A site made of exposed strand edges and loops poses a double chemical problem: its backbone amides and carbonyls need hydrogen-bond partners, while its mixture of nonpolar and charged side chains needs a matching surface. Here the site belongs to a CENP-V/GFA domain-containing protein from Herpotrichiellaceae, and the binder is an 81-residue minibinder.

Target sequence: MFANNVSKENSWMVCSGSVDQVPGHEQVSRLSLEKVMQHEFVGTTKDGGLALCLADFEGRSAPLFLQDSNGPTMLTAAGPPLSRSERAKPPYSNSGVAAPEGEPGMHTNQLSASCYCGGVAFQVTRPNSASTACSSPFPDLLVPYHSSSSENPTDVKWWLRANKYLAGTCACRSCRLGSGSPIQAWAFIPKANISQRDGSPIDYGIGTLQEIESSKDCFRNFCGTCGATVFWHSRTRPDLVDVSVGLLRAEEGSRAENWLQWWTERVSFQEDALDTVLIDNLQRGLSRIHSNG

Starting binder: MDSKDPFFRYVYDPETNSITLEASDNVPPRMRRLLEKAAEKLNEALAAGEELEVVHRADFRYFGALGPEGQLRQLEFLMDR

In silico complex, binder last:
């Protein structure tokens, strides 16, 4: 969550994704109102999460605090040196390398997912024959919506990356306003690979899950209790579900890199971003942490 | 579009360098007062020529909301700290 501090007394904070702009003249008058100063509680991610992509803003450091800003930082290429306690934690150092074969955690066939309050809970299975039996148009992440057709006439299984699923980031208005964050992370997972804890098929109304039609034939799901973003799905690609990466309870960390391969060449709907400095640095950061593996 | 509108948003106008709160009538009165106060503070910072400093909370990755309760619950959590 990205929040601005609107008071020196720290009594007032606003989720930066809830800040929108008046329509019109966006290409001429798009201005960044906000400046990411720091990342806190990065230690909860185990792998640094997306904060590792946003440690540097073209020479300006945004330090990654393991806890609050009074505590130690995580070592990064652009951040301050780690303290001894930070070095003792397994930092994310090589996200572009596939997990070694034969590691015990790598053979786990189920990934648990849940929102903050536990009101929405489900499981994800590894790619299997059901994952290849479905078809889908291309997403904006791979084929920009505003410039090209999403048609997939050769039936490329674009959501599959060996034994992992494709993941990416999005900067569209609905993702920002819906999550309260300027950035949303999605994993593209076949509906057939998502199940309830009892093994029954996923239902877009399980537990505390709520659904709205966010645009024609496009649906978003969230927890009605804690407000966690959970799913995006569309009638135009009914066999796939966009799953919020933030809900994935992966042993390796918050990027779930033993389950997901991240797309680094584009932030989905980056043309619609309000904070273009943030999104440009996110895309560069994604490329940096994955290409050096 | 009608069913997907957020329960509230802060709309920035670059021509006036100001923010307007847009919130539905279903927002509870106590939360509306908090949202209105936050809009006043945002506008005070903008009028002073201040940049809005952002803190990323990596522990809140399980949050996010389409709907009044989720966004308001996040606001309550942040304000009660």
């Amino acid at each position: 969550m990205f929040a601005n501090n609107v008071s020196k007394e720290n009594s007032w904070m606003v989720c930066s994704g809830s800040v929108d702009q008046v329509p019109g003249h966006e290409q001429v008058s798009r201005l960044s109102l906000e400046k990411v100063m720091q990342h806190e509680f990065v230690g909860t991610t185990k792998d640094g999460g997306l904060a590792l992509c946003l440690a540097d803003f073209e020479g300006r450091s945004a330090p990654l605090f393991l806890q609050d800003s009074n505590g130690p930082t995580m070592l990064t290429a652009a951040g301050p040196p780690l303290s001894r306690s930070e070095r003792a934690k397994p930092p994310y150092s090589n996200s572009g390398v596939a997990a070694p074969e034969g590691e015990p955690g790598m053979h786990t066939n189920q990934l648990s997912a849940s929102c903050y309050c536990g009101g929405v809970a489900f499981q994800v299975t590894r790619p299997n024959s059901a994952s290849t039996a479905c078809s889908s148009p291309f997403p904006d992440l791979l084929v920009p919506y505003h410039s090209s057709s999403s048609e997939n006439p050769t039936d490329v299984k674009w959501w599959l990356r060996a034994n992992k699923y494709l993941a990416g980031t999005c900067a569209c208005r609905s993702c920002r306003l819906g999550s309260g964050s300027p950035i949303q992370a999605w994993a593209f997972i076949p509906k057939a690979n998502i199940s309830q804890r009892d093994g029954s098929p996923i239902d877009y109304g399980i537990g505390t899950l709520q659904e709205i039609e966010s645009s024609k034939d496009c649906f978003r799901n969230f927890c009605g209790t804690c407000g966690a973003t959970v799913f995006w799905h569309s009638r135009t690609r009914p066999d796939l579900v966009d799953v919020s990466v933030g809900l994935l309870r992966a042993e390796e960390g918050s990027r779930a890199e033993n389950w997901l391969q991240w797309w680094t060449e584009r932030v989905s709907f980056q043309e619609d971003a309000l904070d273009t400095v943030l999104i440009d640095n996110l895309q560069r950061g994604l490329s940096r942490i994955h290409s050096n593996g | 579009m009608d069913s997907k509108d957020p329960f509230f948003r802060y709309v920035y106008d670059p021509e006036t360098n100001s923010i307007t709160l847009e919130a539905s009538d279903n927002v509870p009165p106590r939360m509306r007062r908090l949202l209105e106060k936050a809009a006043e503070k945002l506008n005070e910072a903008l009028a002073a020529g201040e940049e809005l400093e952002v803190v990323h909370r990596a522990d809140f990755r399980y949050f996010g909301a389409l709907g009044p309760e989720g966004q308001l619950r996040q606001l309550e959590f942040l304000m009660d700290r």

Every structure and every shift in binding comes from computation, not experiment. Each trial mutates the incumbent, the best binder so far.

Trial 1 is Y10F. Binder Y10, in the first strand, lies against target V14 and V19 and pairs its backbone with target S18 and D20. The mutation yields a binder predicted to be equivalent to the incumbent, which stays. F10 keeps these contacts and also rests on target S18, so the hydroxyl appears dispensable.

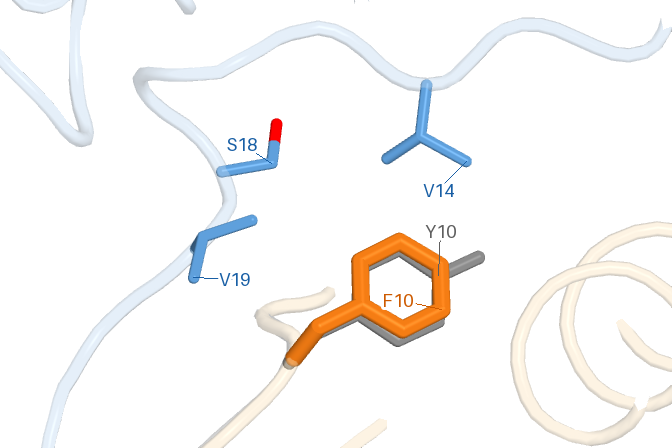
Y10F, with the old side chain in gray, the new one in orange, and target V14, S18 and V19 in blue. Dashes in these pictures mark polar contacts in a single prediction; the description keeps to bonds found in a majority of the models.

Trial 2 combines K4R, Y12F and E53Q. Loop residue K4 touches target S214, while strand residues Y12 and E53 touch target L33 and M37. The set seems binding-neutral in the model and is dropped. R4 also reaches target E213, and F12 and Q53 preserve the old contacts, as conservative substitutions often do.

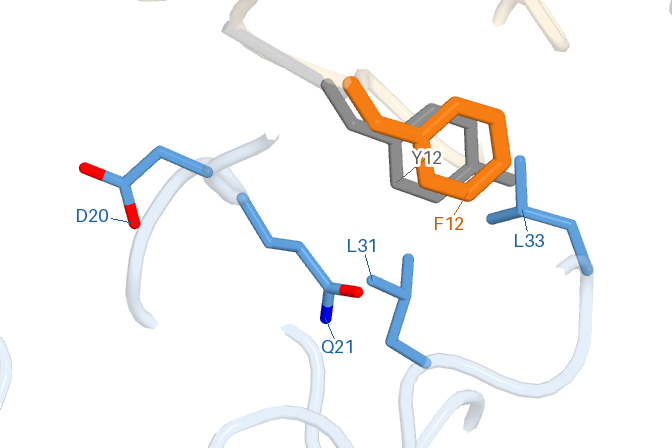
Y12F beside target D20, Q21, L31 and L33.

Trial 3 makes E51D, E53H and R61Q. Binder E51 forms a salt bridge with target K35, E53 meets target M37, and loop residue R61 hydrogen-bonds to target T44. The variant is predicted to bind about as well as the incumbent. D51 and H53 keep their partners, but Q61 loses the hydrogen bonding, which may therefore contribute little.

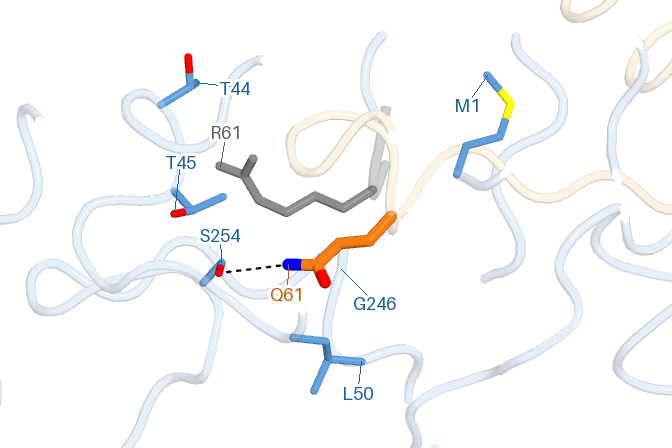
R61Q with target T44, T45, G246 and S254.

Trial 4 brings Y10Q, G64I and A65L. Y10 covers target V14 and V19, while the loop backbones of G64 and A65 bond to target G227 and G178. The computed result is a loss in affinity, so the incumbent stays. The binder shifts: I64 bonds to target V14, L65 meets target M13, and Q10 leaves target V14. Either losing the ring or enlarging small loop residues could be responsible.

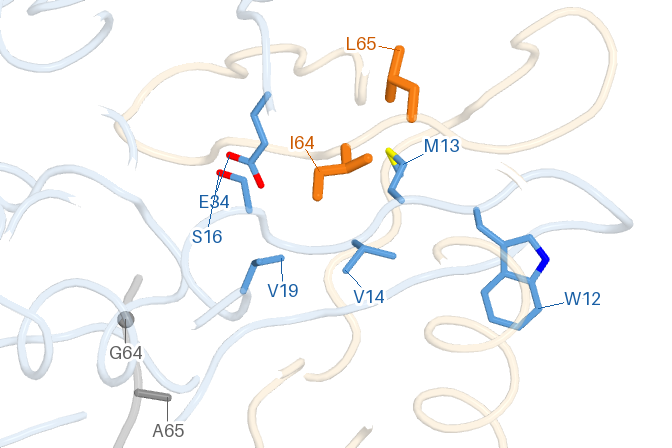
G64I and A65L near target M13, V14 and S16, with the old binder laid onto the new pose.

Trial 5 changes only the ring over target V14 and V19, with Y10V. If it is introduced, binding is expected to weaken, and it is not kept. V10 retains the backbone pairing but reaches neither target valine. Valine suits a strand, yet it is probably too short for this nonpolar patch.

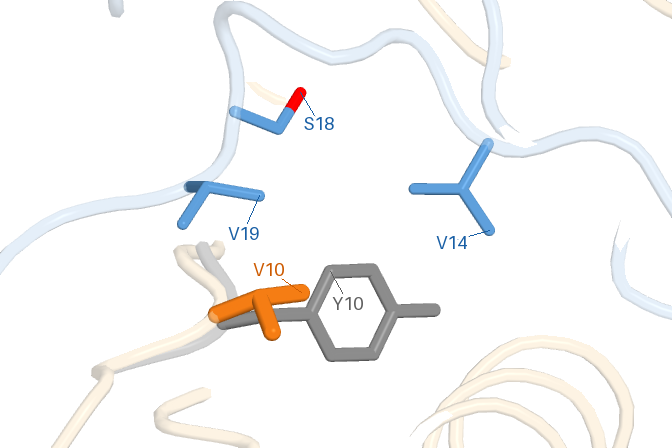
Y10V facing target V14, S18 and V19.

Trial 6 alters a binder loop with F60D, R61L and L66A. F60 touches target M1, R61 bonds to target T44, and L66 sits among target G178, I212, R220 and F222. With these mutations, the modelled grip is about the same. D60 still meets target M1, L61 has no stable partner, and A66 keeps its backbone bond to target G178 and its contact with F222. That backbone bond may matter more than bulk.

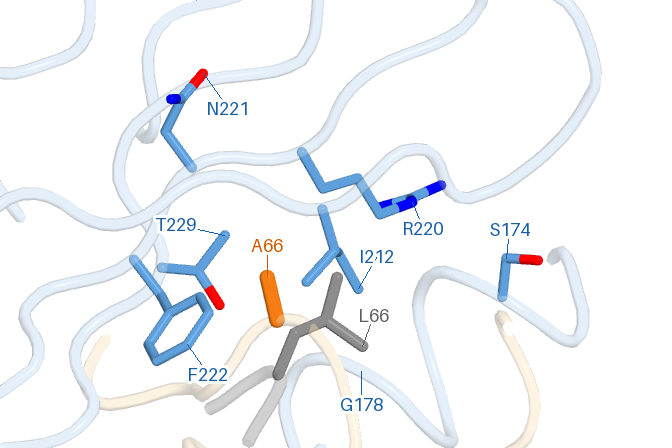
L66A among target G178, I212, R220 and F222.

Trial 7 is P6A, R9Y and Y12R. Loop residue P6 touches target L177; in the first strand, R9 forms a salt bridge with target D20 and Y12 meets target L33. Together they yield a predicted equal of the incumbent. The pose moves, Y9 lies against target D20 and L177, and R12 turns to target L31. New contacts may offset the lost charge pair.

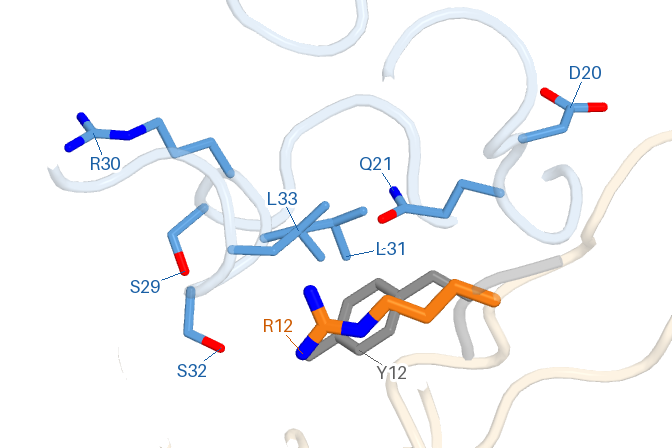
Y12R near target D20, L31 and L33.

Trial 8, Y62S, replaces a loop ring that contacts target Y116, G246 and L247 and hydrogen-bonds to target R249. By prediction, it seems binding-neutral. S62 touches only target G246, suggesting that the ring adds little despite its many neighbors.

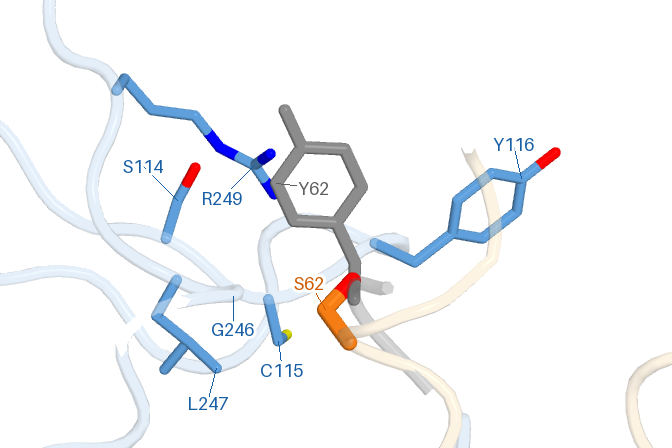
Y62S with target Y116, G246, L247 and R249.

Trial 9 joins E53P, Y62F and L66F, at positions touching target M37, R249 and F222, respectively. The variant is expected to bind about as avidly as the incumbent. P53 loses target M37, F62 keeps only target Y116, and F66 holds leucine's contacts while adding a backbone bond to target G227. Position 66 apparently accepts both small and large nonpolar groups.

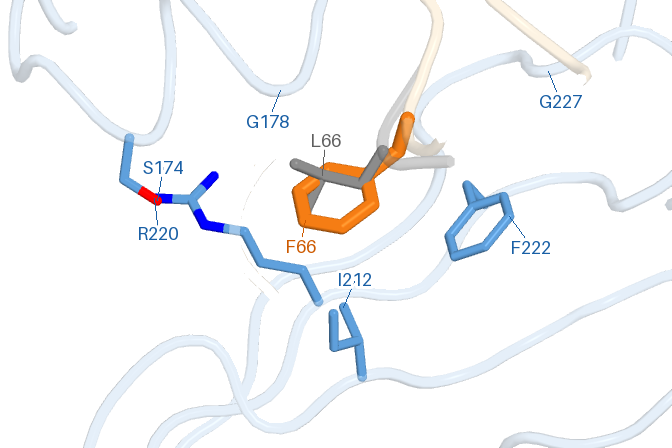
L66F among target I212, R220, F222 and G227.

Trial 10 is P14Q, at a loop position that only grazes target Q21. The calculation gives no change in affinity. Q14 merely brushes target S29, so the position is probably too peripheral to matter here.

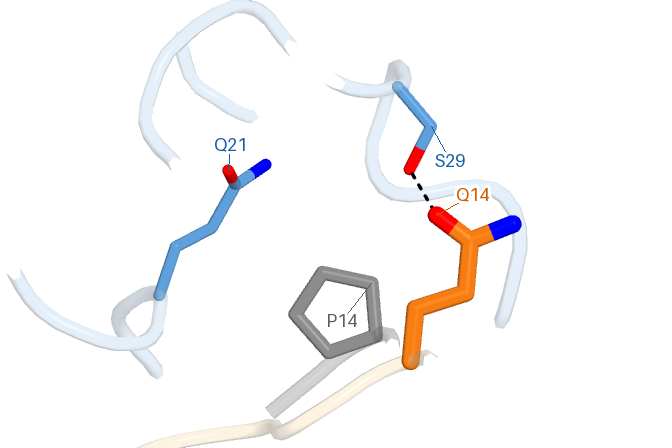
P14Q near target Q21 and S29.

Trial 11 reverses a charge with R61E. The arginine bonds to target T44 and lies along target T45, G246 and S254. If glutamate is introduced, predicted binding stays about the same. E61 hardly reaches the target. Taken with the glutamine and leucine variants, this suggests that the arginine's contacts are expendable.

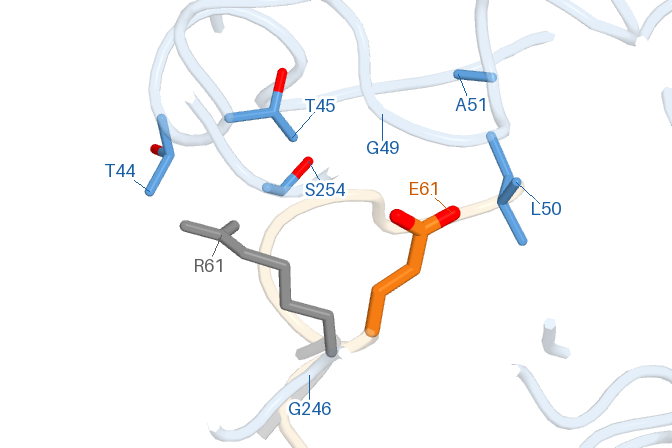
R61E beside target T44, L50, G246 and S254.

Trial 12 makes R9S, L52H and Y62F. R9 pairs with target D20, Y62 bonds to target R249, and L52, in the third strand, makes backbone bonds to target L33 and K35. With these mutations the modelled grip is worse, and the starting design remains the incumbent. The binder shifts, S9 loses the salt bridge, and H52 loses the bond to target L33. Since earlier combinations tolerate Y62F and a tyrosine at position 9, suspicion falls on polar H52 or small S9, though neither is isolated.

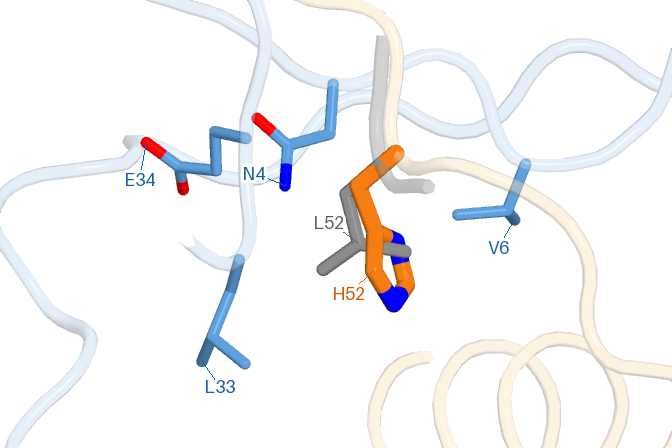
L52H with target N4, V6, L33 and E34.

Trial 13 combines D13N, K37R and F63L. Strand residue D13 touches target V22, helix residue K37 target W12, and loop residue F63 target Y116. The resulting binder is predicted to match the incumbent. N13 and R37 keep their partners, while L63 only skims target A228, so the aromatic contact looks optional.

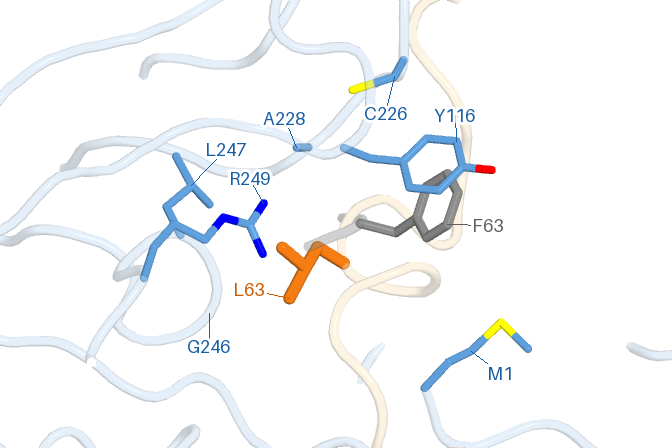
F63L near target M1, Y116 and A228.

Trial 14 is D5Y, at a loop position with no lasting target contact. In the model it seems to help binding, and the variant becomes the incumbent. Y5 settles against target I212 and F222, plausibly covering nonpolar surface that suits a carboxylate poorly. The pose also shifts, bringing binder D59 into a hydrogen bond with target T44, so some benefit may be indirect.

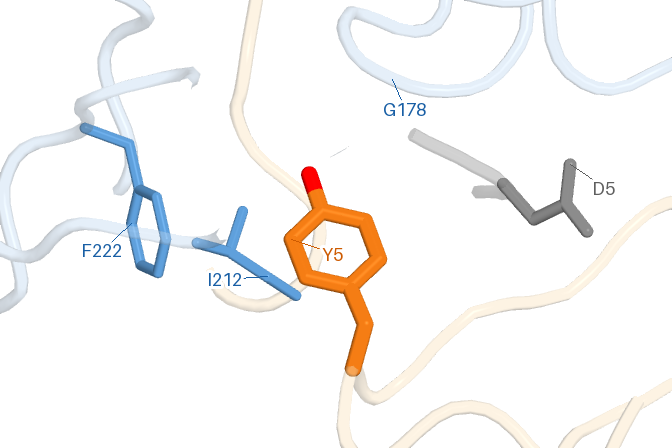
D5Y with target G178, I212 and F222, the old binder laid onto the new pose.

Trial 15 applies Y10F, Y62R and R81Q. Y10 lies on target V14, S18 and V19, Y62 now touches target A99 and Y116, and terminal R81 has no regular partner. The variant is predicted to bind more avidly than the incumbent and replaces it. F10 keeps its contacts, R62 touches target Y116, and Q81 stays free. These contacts do not explain the gain, although elsewhere binder R61 acquires a hydrogen bond to target A250 and binder P68 meets target F222.

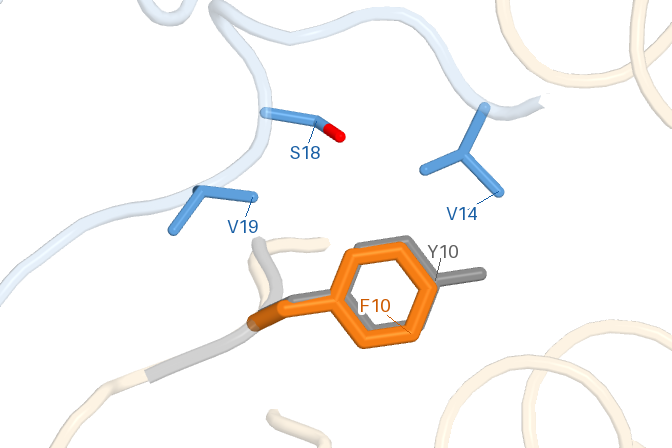
Y10F against target V14, S18 and V19.

Trial 16 introduces L42M, A65L and E69V. L42, in the first helix, touches target V6; A65 touches target S179 and bonds to T229 there; E69, in the second helix, makes no persistent contact. The computed outcome is a gain in affinity, and all three are kept. M42 extends to target V14, L65 to target S181 and Q184, and V69 to target F222. Broader packing is a plausible cause, but no single mutation can take the credit. A65L also appears in the predicted loss of trial 4, with different companions and another pose.

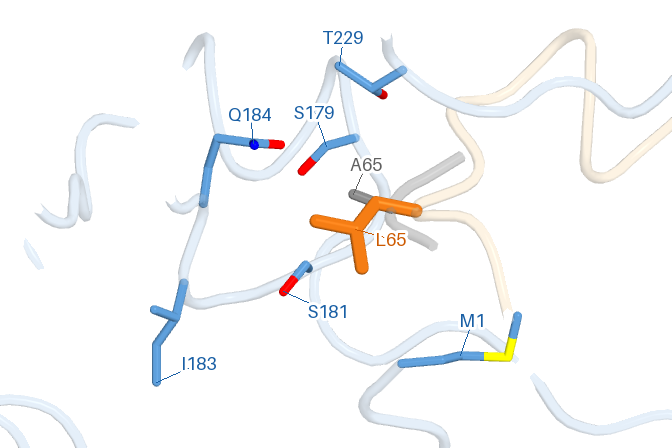
A65L among target S179, S181, Q184 and T229.

This design is the best overall, with far better predicted binding than the start. It carries D5Y, Y10F, L42M, Y62R, A65L, E69V and R81Q.

Final binder: MDSKYPFFRFVYDPETNSITLEASDNVPPRMRRLLEKAAEKMNEALAAGEELEVVHRADFRRFGLLGPVGQLRQLEFLMDQ

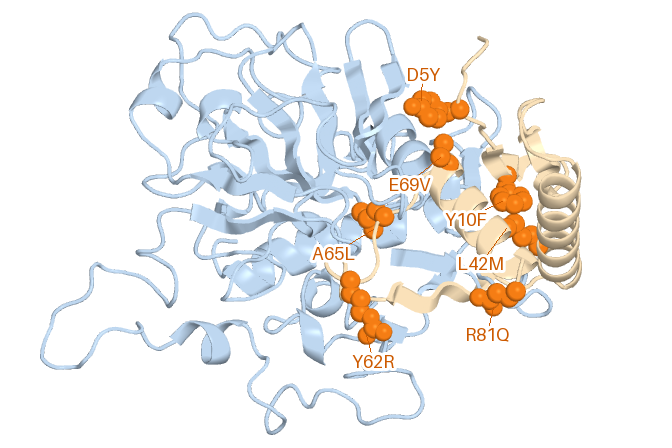
The final complex, with the target in pale blue, the binder in pale orange, and side chains that differ from the start as orange spheres.

For this target, the predictions favor backbone pairing reinforced by nonpolar side chains. Binder positions 10 and 12 pair with target S18, D20 and V22, while positions 52 to 58 run along target L33 to E40 and also bond to target M1 and A3. Around that frame, they favor an aromatic ring at position 10 over target V14 and V19, and tyrosine at position 5 against target I212 and F222. Nonpolar binder residues M42, L65 and V69 are favored as a group, whereas positions 53, 61, 62 and 66 tolerate varied side chains. The predictions argue against a short side chain at position 10 and, less certainly, against glutamine there, bulk at both 64 and 65, or histidine at 52 together with serine at 9.